# Designing a minibinder against tick neural cell adhesion molecule L1

The target is neural cell adhesion molecule L1 from the tick Ixodes ricinus, possibly a single domain of it. The site is a surface of beta strands and adjoining loops, with a mix of nonpolar, polar and acidic side chains.

Target sequence: MGGPSTPTDLKGEILDNDDFLVRWRRPGRPAGPLGGYMVSWKCPGAEEMSAITTENQLALKDLPNKGTNCTFLVKGFNLGPWDHQFVGDSAEFTFQLPERSPLSFFEDHDEDSPPPRA

Starting binder, 94 residues: DKEENLPIIILKIVIKNKKDLKSKEKILKIVKKELEKNGLTLIGDKFRQIFPGVFDFRAVRNGKKYYVLVQFSLIDKNGKERYLSLDDVKEIEQ

The predicted pose of the binder on its target:
Amino acid sequence: MGGPSTPTDLKGEILDNDDFLVRWRRPGRPAGPLGGYMVSWKCPGAEEMSAITTENQLALKDLPNKGTNCTFLVKGFNLGPWDHQFVGDSAEFTFQLPERSPLSFFEDHDEDSPPPRA
Amino acid sequence: DKEENLPIIILKIVIKNKKDLKSKEKILKIVKKELEKNGLTLIGDKFRQIFPGVFDFRAVRNGKKYYVLVQFSLIDKNGKERYLSLDDVKEIEQ
Repeated sequence: MGGPSTPTDLKGEILDNDDFLVRWRRPGRPAGPLGGYMVSWKCPGAEEMSAITTENQLALKDLPNKGTNCTFLVKGFNLGPWDHQFVGDSAEFTFQLPERSPLSFFEDHDEDSPPPRA
Repeated sequence: DKEENLPIIILKIVIKNKKDLKSKEKILKIVKKELEKNGLTLIGDKFRQIFPGVFDFRAVRNGKKYYVLVQFSLIDKNGKERYLSLDDVKEIEQ
């Protein structure tokens, strides 16, 4: 038995806190007990990163190089005997990050006092 | 041994030194210690890296077998956890 089919309906959105939410639907053919998903992402000029989840979504913090087209890949996997591989094929999409999201204005002090101690 | 529907545990382990992942012995020691905190006993010494920084093990608790996925993370200079990058994995595998 091979790995899961590709996840479907991949999409992304910028959340209010500037995280990038990647979402997808379960593969049409899980090909066995679905263990989870591996999500990878690469933005131009930055390192490729990956993470696993058992959910159908993953929120990504601090994506680099705003204003570029980042590539996101999602694949499912099942687990099984050591001599079998149950990793499915990737589904992928690209998303152009906005040039600059509003940063949180975390400015606690608006007085003439000295800087806070550490 | 042939349990296709074993329950899965995902365990996130933060490490201080990514070079520890160059050593099978150190990986096993780290994972065994963390599993024992959860009442799990590592089965054997076989494992594989299935994704960058993600390792696949087998364990038992109270006679029940589990698949255990370990995702290693690092602490960056700001004290925040981060995943291993592909470059981190390449450096480890040199």

Every complex here is a computed model, and every outcome a prediction rather than a measurement. Substitutions are always in the binder. Each design is built on and compared with the reference, the best design so far, which is initially the starting binder.

## The binder's sheet and its flanking loops

Is predicted binding lower or higher after L69K+Y83A+D87N? Lower. K69 still meets target I52 and F77 but loses L79, and it brings a charge into nonpolar surroundings. A83 is too small to reach target W41 and A51 as tyrosine does. Any relief from removing the acidic D87 beside target E47 apparently fails to compensate.

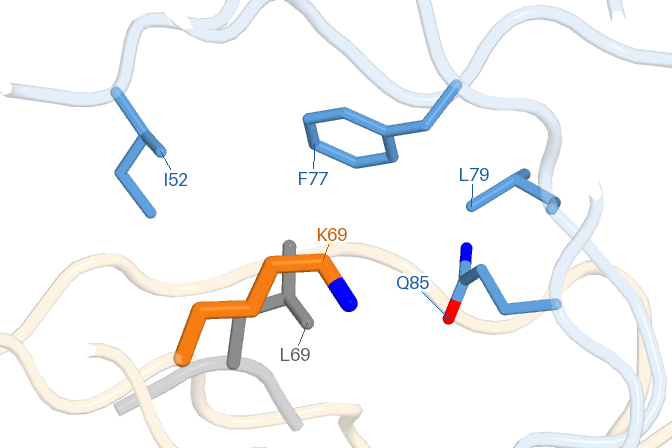
L69K near target I52, F77 and L79, with the old side chain gray, the new one orange and target residues blue. These views use one predicted model apiece and draw its polar contacts as dashes; the text counts only contacts that most of the models share.

What is the predicted consequence of I10D+F51M+R58I for target engagement? Probably much weaker engagement. D10 loses target I52. M51 gives up target F77 and V87, two of the nonpolar residues around the phenylalanine ring, and I58 cannot make arginine's hydrogen bond to the target G80 backbone.

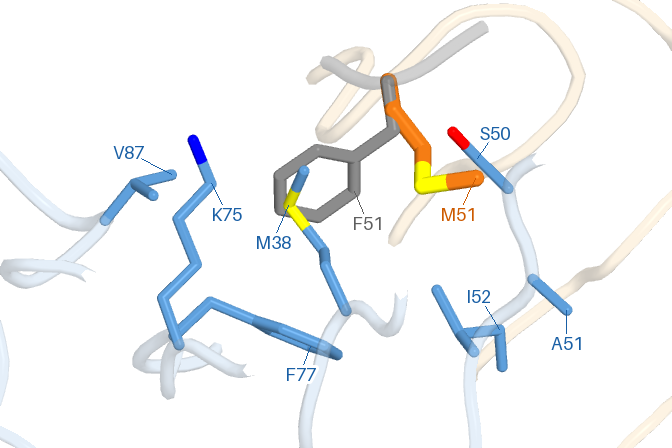
F51M among target M38, I52, F77 and V87.

Which label fits the prediction for I8E+L69I: beneficial, detrimental or neutral? Strongly detrimental. The model finds no reliable placement for the binder, so the new contacts are unknown. Both original residues rest against target L79, where a carboxylate or a differently branched side chain may fit poorly.

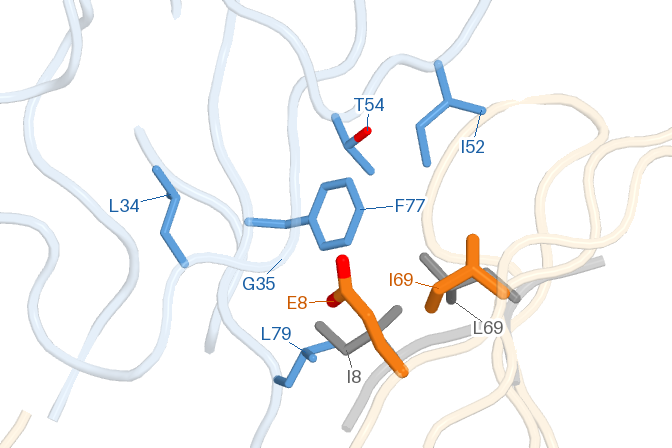
I8E and L69I near target G35, I52, F77 and L79.

Does modeled binding fall or rise with D56L+Y83F+L84Y? It falls. F83 retains target W41 and A51, while L56 and Y84 only graze the target. Binder I50 gains a backbone hydrogen bond to target Q85, but binder R48 and R58 lose theirs to the target H84 and G80 backbones, possibly a poor exchange.

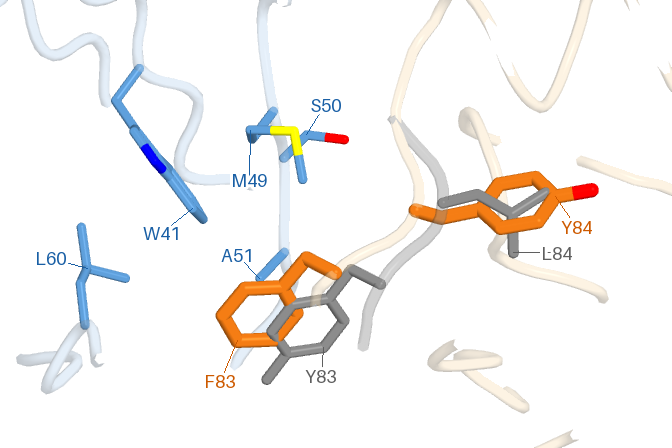
Y83F and L84Y near target W41, M49, S50 and A51.

How is engagement expected to respond to K46H+R48F+Q71N? It probably weakens. H46 loses target W82. F48 lies against target D83 but cannot donate arginine's hydrogen bonds to the W82 and H84 backbones. N71, one carbon shorter than glutamine, no longer bonds to the target I52 backbone.

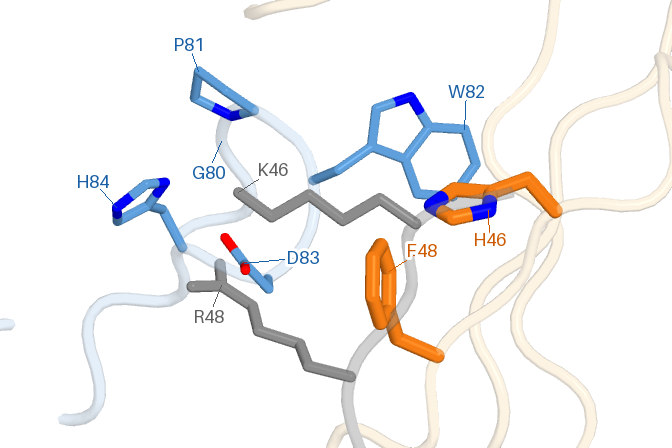
R48F and K46H near target W82, D83 and H84.

Is I10L+D56L+E91K predicted to be beneficial, detrimental or neutral? Beneficial, and this design becomes the reference. L10 keeps target I52 and trades T54 for T53, L56 moves from target W82 to D83, and K91 makes no lasting contact. Binder I50 gains packing and a backbone hydrogen bond with target Q85. D56L and that bond also appear in an earlier losing design, so neither guarantees a gain.

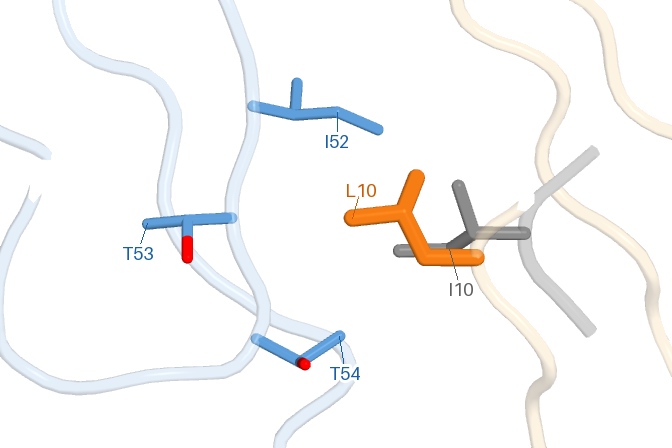
I10L beside target I52, T53 and T54.

Is computed binding lower or higher after E4L+V54I? Neither; it is essentially the same, and the reference stays. L4 settles against target P81, which glutamate only brushes, and I54 meets target I52 just as valine does. These modest additions of nonpolar surface seem to buy little.

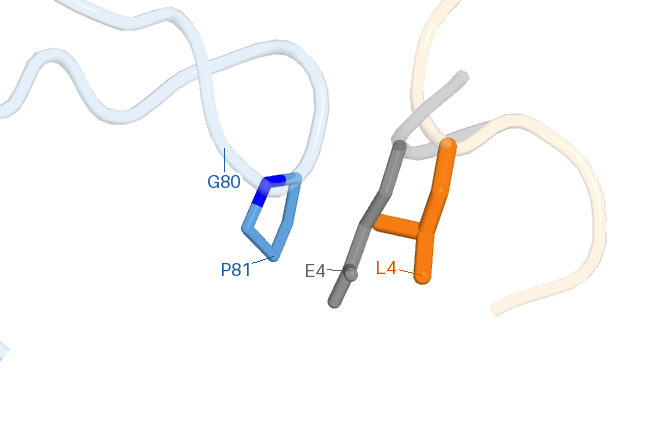
E4L beside target G80 and P81.

What does the model predict for engagement after E4I+I8E+R48F? Probably weaker engagement. I4 gains target P33, G80 and P81, but the charged E8 loses target L79. F48 lies against target W82 and D83, forfeiting the hydrogen bonds that arginine makes to D83 and Q85 in this reference. Binder I50 also loses its backbone bond.

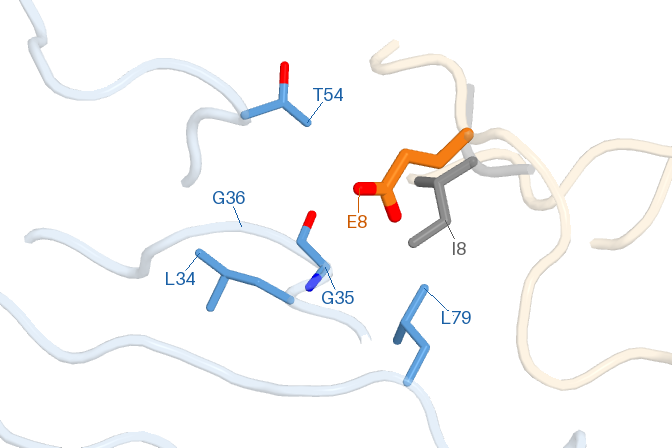
I8E near target G35 and L79.

## The central patch and neighboring strands

Which predicted label suits E4M+F51W+L56A: beneficial, detrimental or neutral? Detrimental. W51 forms hydrogen bonds to the target V39 and A51 backbones but leaves I52, F77 and V87, suggesting that the larger ring does not fit phenylalanine's place. A56 loses target D83, and M4 finds no stable partner.

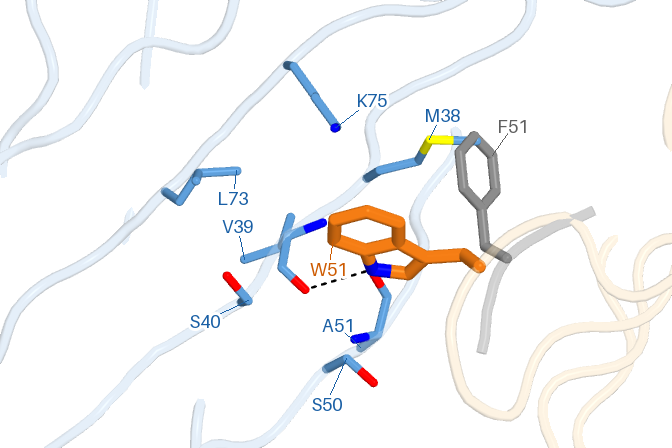
F51W near target M38, V39, A51 and K75.

Does predicted binding go down or up with L10W+R48Q? Far down. W10 touches more of the target than leucine, adding G36 and T54. However, Q48 bonds only to target Q85, losing the D83 backbone, and binder I50 loses its bond to Q85. The bulky ring may be displacing the sheet.

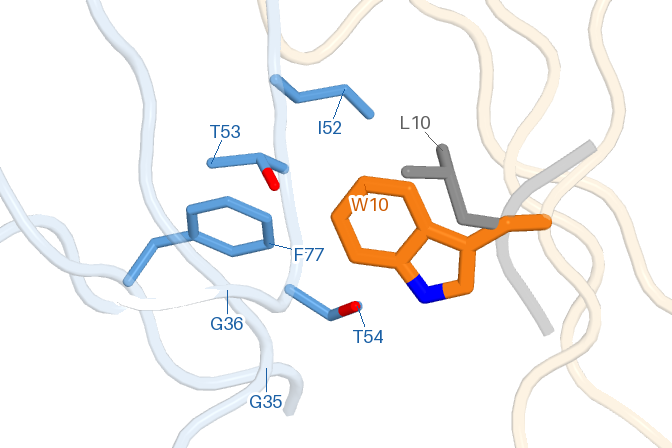
L10W near target G36, I52, T53 and T54.

What is the expected effect of K80Y+Y83R on engagement? Probably a weakening. Y80 loses lysine's glancing contact with target D62. R83 keeps target W41 but exchanges A51 for M49, and an arginine may cover this nonpolar surface less well than a ring. Binder L69 also slips off target I52.

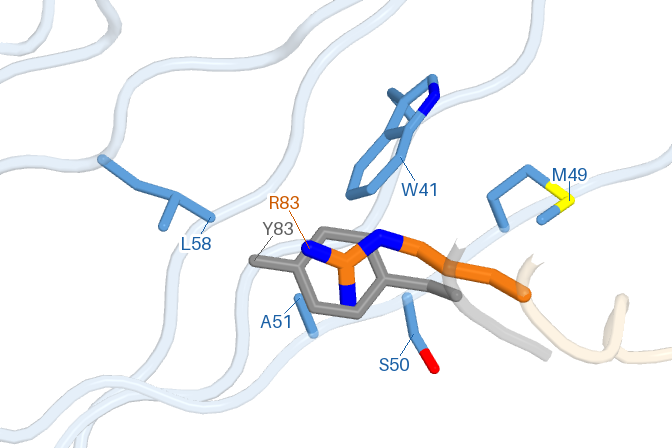
Y83R near target W41, M49 and A51.

Is L10W+Q71R+L86R beneficial, detrimental or neutral in the model? Strongly detrimental. No dependable binding arrangement emerges, so contacts cannot explain the result. The substitutions enlarge two residues beside target I52, including the glutamine that bonds to its backbone, and replace the leucine against target E48. Crowding is one possibility.

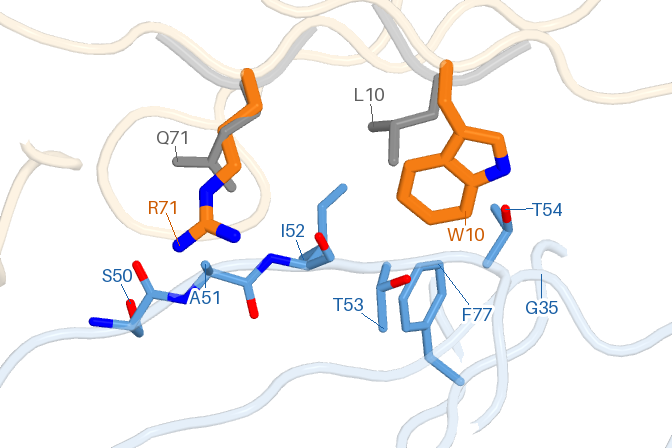
L10W and Q71R near target A51, I52 and T53, with the variant laid onto the earlier design's pose.

Is modeled binding lower or higher after P52N+V54W+L69M? Much lower. N52 and W54 both engage target S50, and M69 preserves leucine's contacts with target I52 and F77. Yet binder R48 and I50 both lose hydrogen bonds to target Q85. Fitting tryptophan into valine's space may disturb the rest of the interface.

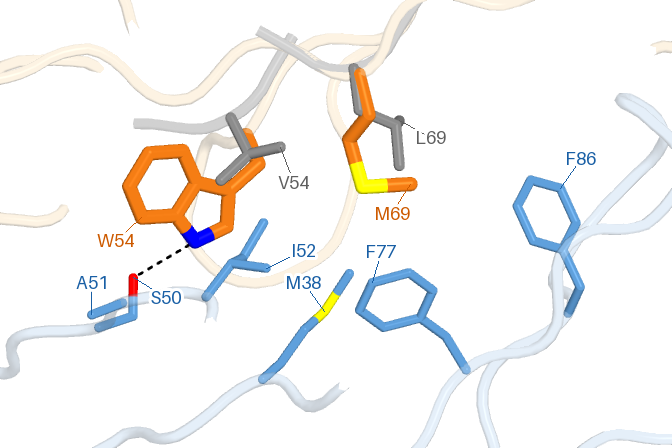
L69M and V54W near target S50, I52 and F77, with the old binder laid onto the new pose.

What consequence is predicted for engagement after Y67R+S73L? Probably stronger engagement, making this the new reference. Tyrosine rests on target L79 and bonds to D83, whereas R67 only skims L79, G80 and D83. L73 has no persistent contact, and binder F51 gains target Q85. A positive charge near target D83 may help, but the contacts do not clearly account for the gain.

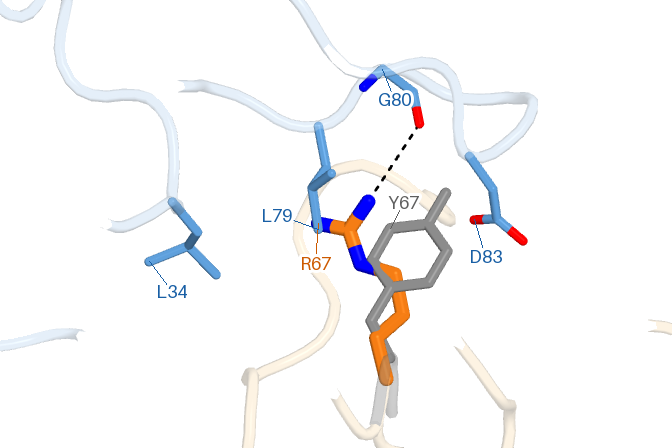
Y67R near target L79, G80 and D83.

Does the prediction make F51W+L69W+R82V beneficial, detrimental or neutral? Strongly detrimental. The binder has no trustworthy modeled position. Binder F51 and L69 share target F77 in the reference, so two tryptophans may overfill that region. The replaced R82 has only a faint contact with target M49.

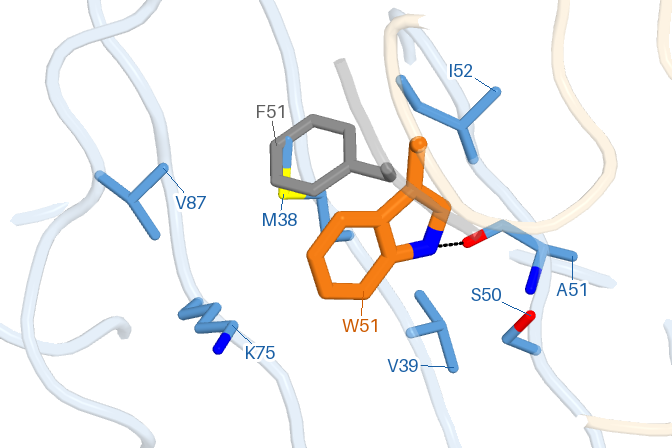
F51W near target M38, A51, I52 and V87.

Does computed binding fall or rise with F51K+L86Y? It falls sharply. K51 meets target M38 and I52 but loses F77, Q85 and V87, and its charge is an unlikely match for this largely nonpolar patch. Y86 stays against target E48 without the backbone hydrogen bond seen with leucine.

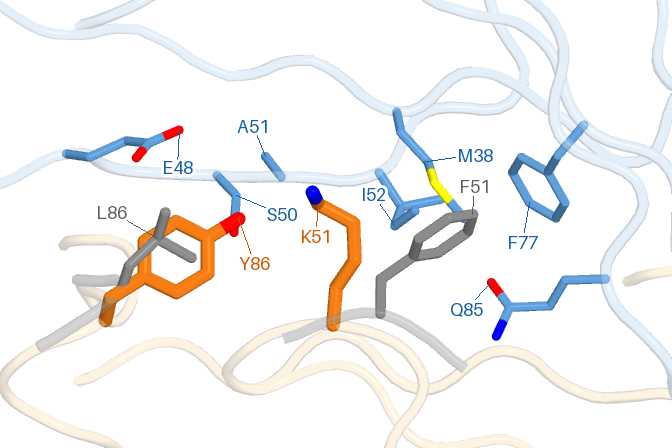
F51K and L86Y near target M38, E48, I52 and F77.

## The acidic loops and the binder's periphery

How is engagement predicted to change after S85H+D87K? It probably weakens. K87 turns a like-charge pairing with target E47 into a salt bridge. But H85 loses serine's hydrogen bond to E47, and binder L86 loses its backbone bond to target E48. Local geometry may matter more here than matching charges.

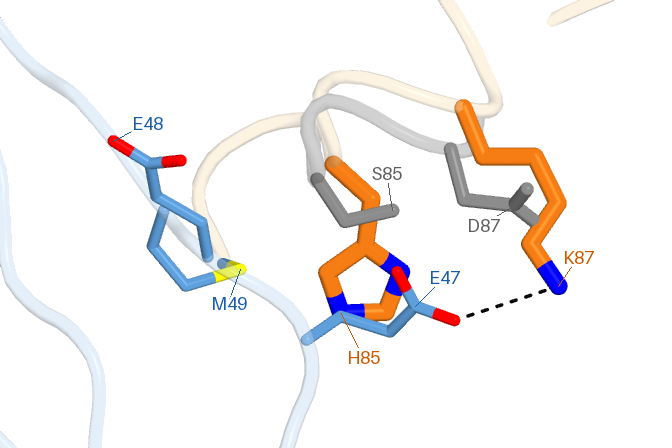
S85H and D87K near target E47, E48 and M49.

Is L6F+F51I+K80R expected to be beneficial, detrimental or neutral? Strongly detrimental. F6 makes no lasting contact, and R80 preserves lysine's salt bridge to target D62. I51 shifts toward target S50, A51 and I52, leaving F77, Q85 and V87, while binder I50 loses its backbone bond. Being nonpolar appears insufficient at position 51.

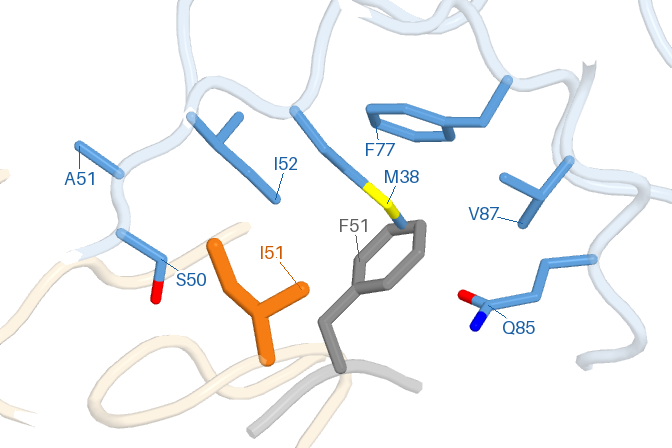
F51I near target M38, I52, F77 and V87.

Is predicted binding lower or higher after K12N+L40F+K64E? Higher, and this becomes the reference. None of these positions holds a steady target contact, before or after. Binder Q71 regains target A51, and binder D88 no longer sits close to the like-charged target E47. The effect may be indirect, and no single substitution can be credited.

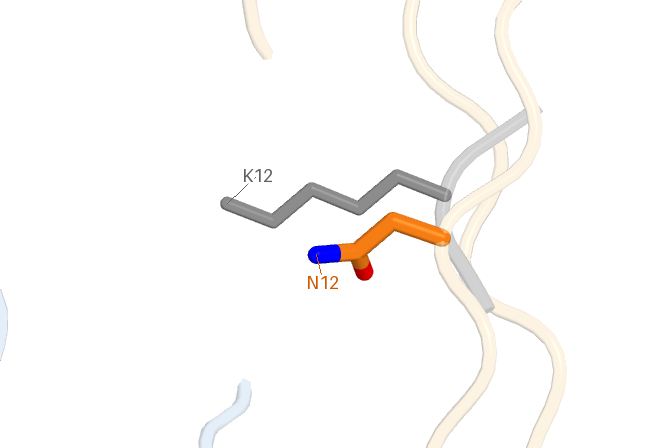
K12N, with no target residue close enough to be drawn.

## What the target wants from a binder

The best design carries I10L+D56L+E91K, Y67R+S73L and K12N+L40F+K64E. It ranks far above the starting binder in predicted binding, and its interface is modeled with confidence.

Final binder: DKEENLPIILLNIVIKNKKDLKSKEKILKIVKKELEKNGFTLIGDKFRQIFPGVFLFRAVRNGEKYRVLVQFLLIDKNGKERYLSLDDVKKIEQ

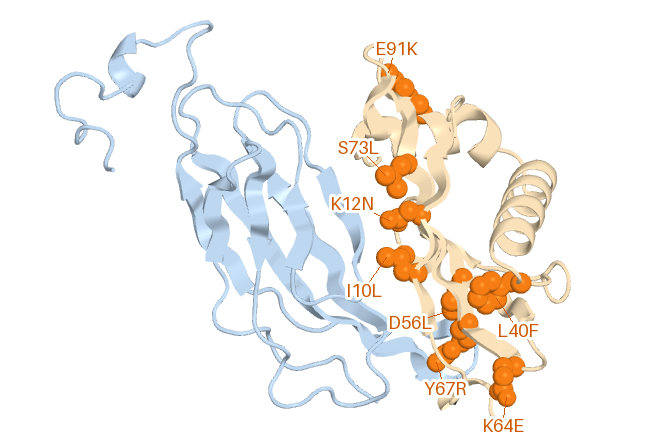
The final complex, with the target pale blue, the binder pale orange and side chains that differ from the start as orange spheres.

The predictions favor a nonpolar center of well-fitted side chains: phenylalanine at binder 51 against target M38, I52, F77 and V87, and leucine at 69 against target I52, F77 and L79. Every design replacing either fares worse, although each carries other substitutions too. Medium aliphatic residues at binder 8, 10 and 54 surround this center, with Y83 against target W41 and A51.

Around the rim, the models favor hydrogen bonds. Binder R48 and I50 hold the target's D83 to Q85 stretch, Q71 holds the target I52 backbone, and S85 and L86 hold target E47 and E48. In the final complex, binder R67 also bonds to the target L79 and G80 backbones, and binder R58 forms a salt bridge with target D83.

The predictions argue against charges at binder 8, 10, 51 or 69, tryptophan at 10, 51, 54 or 69, and giving up the rim's hydrogen bonds for extra packing or a new salt bridge.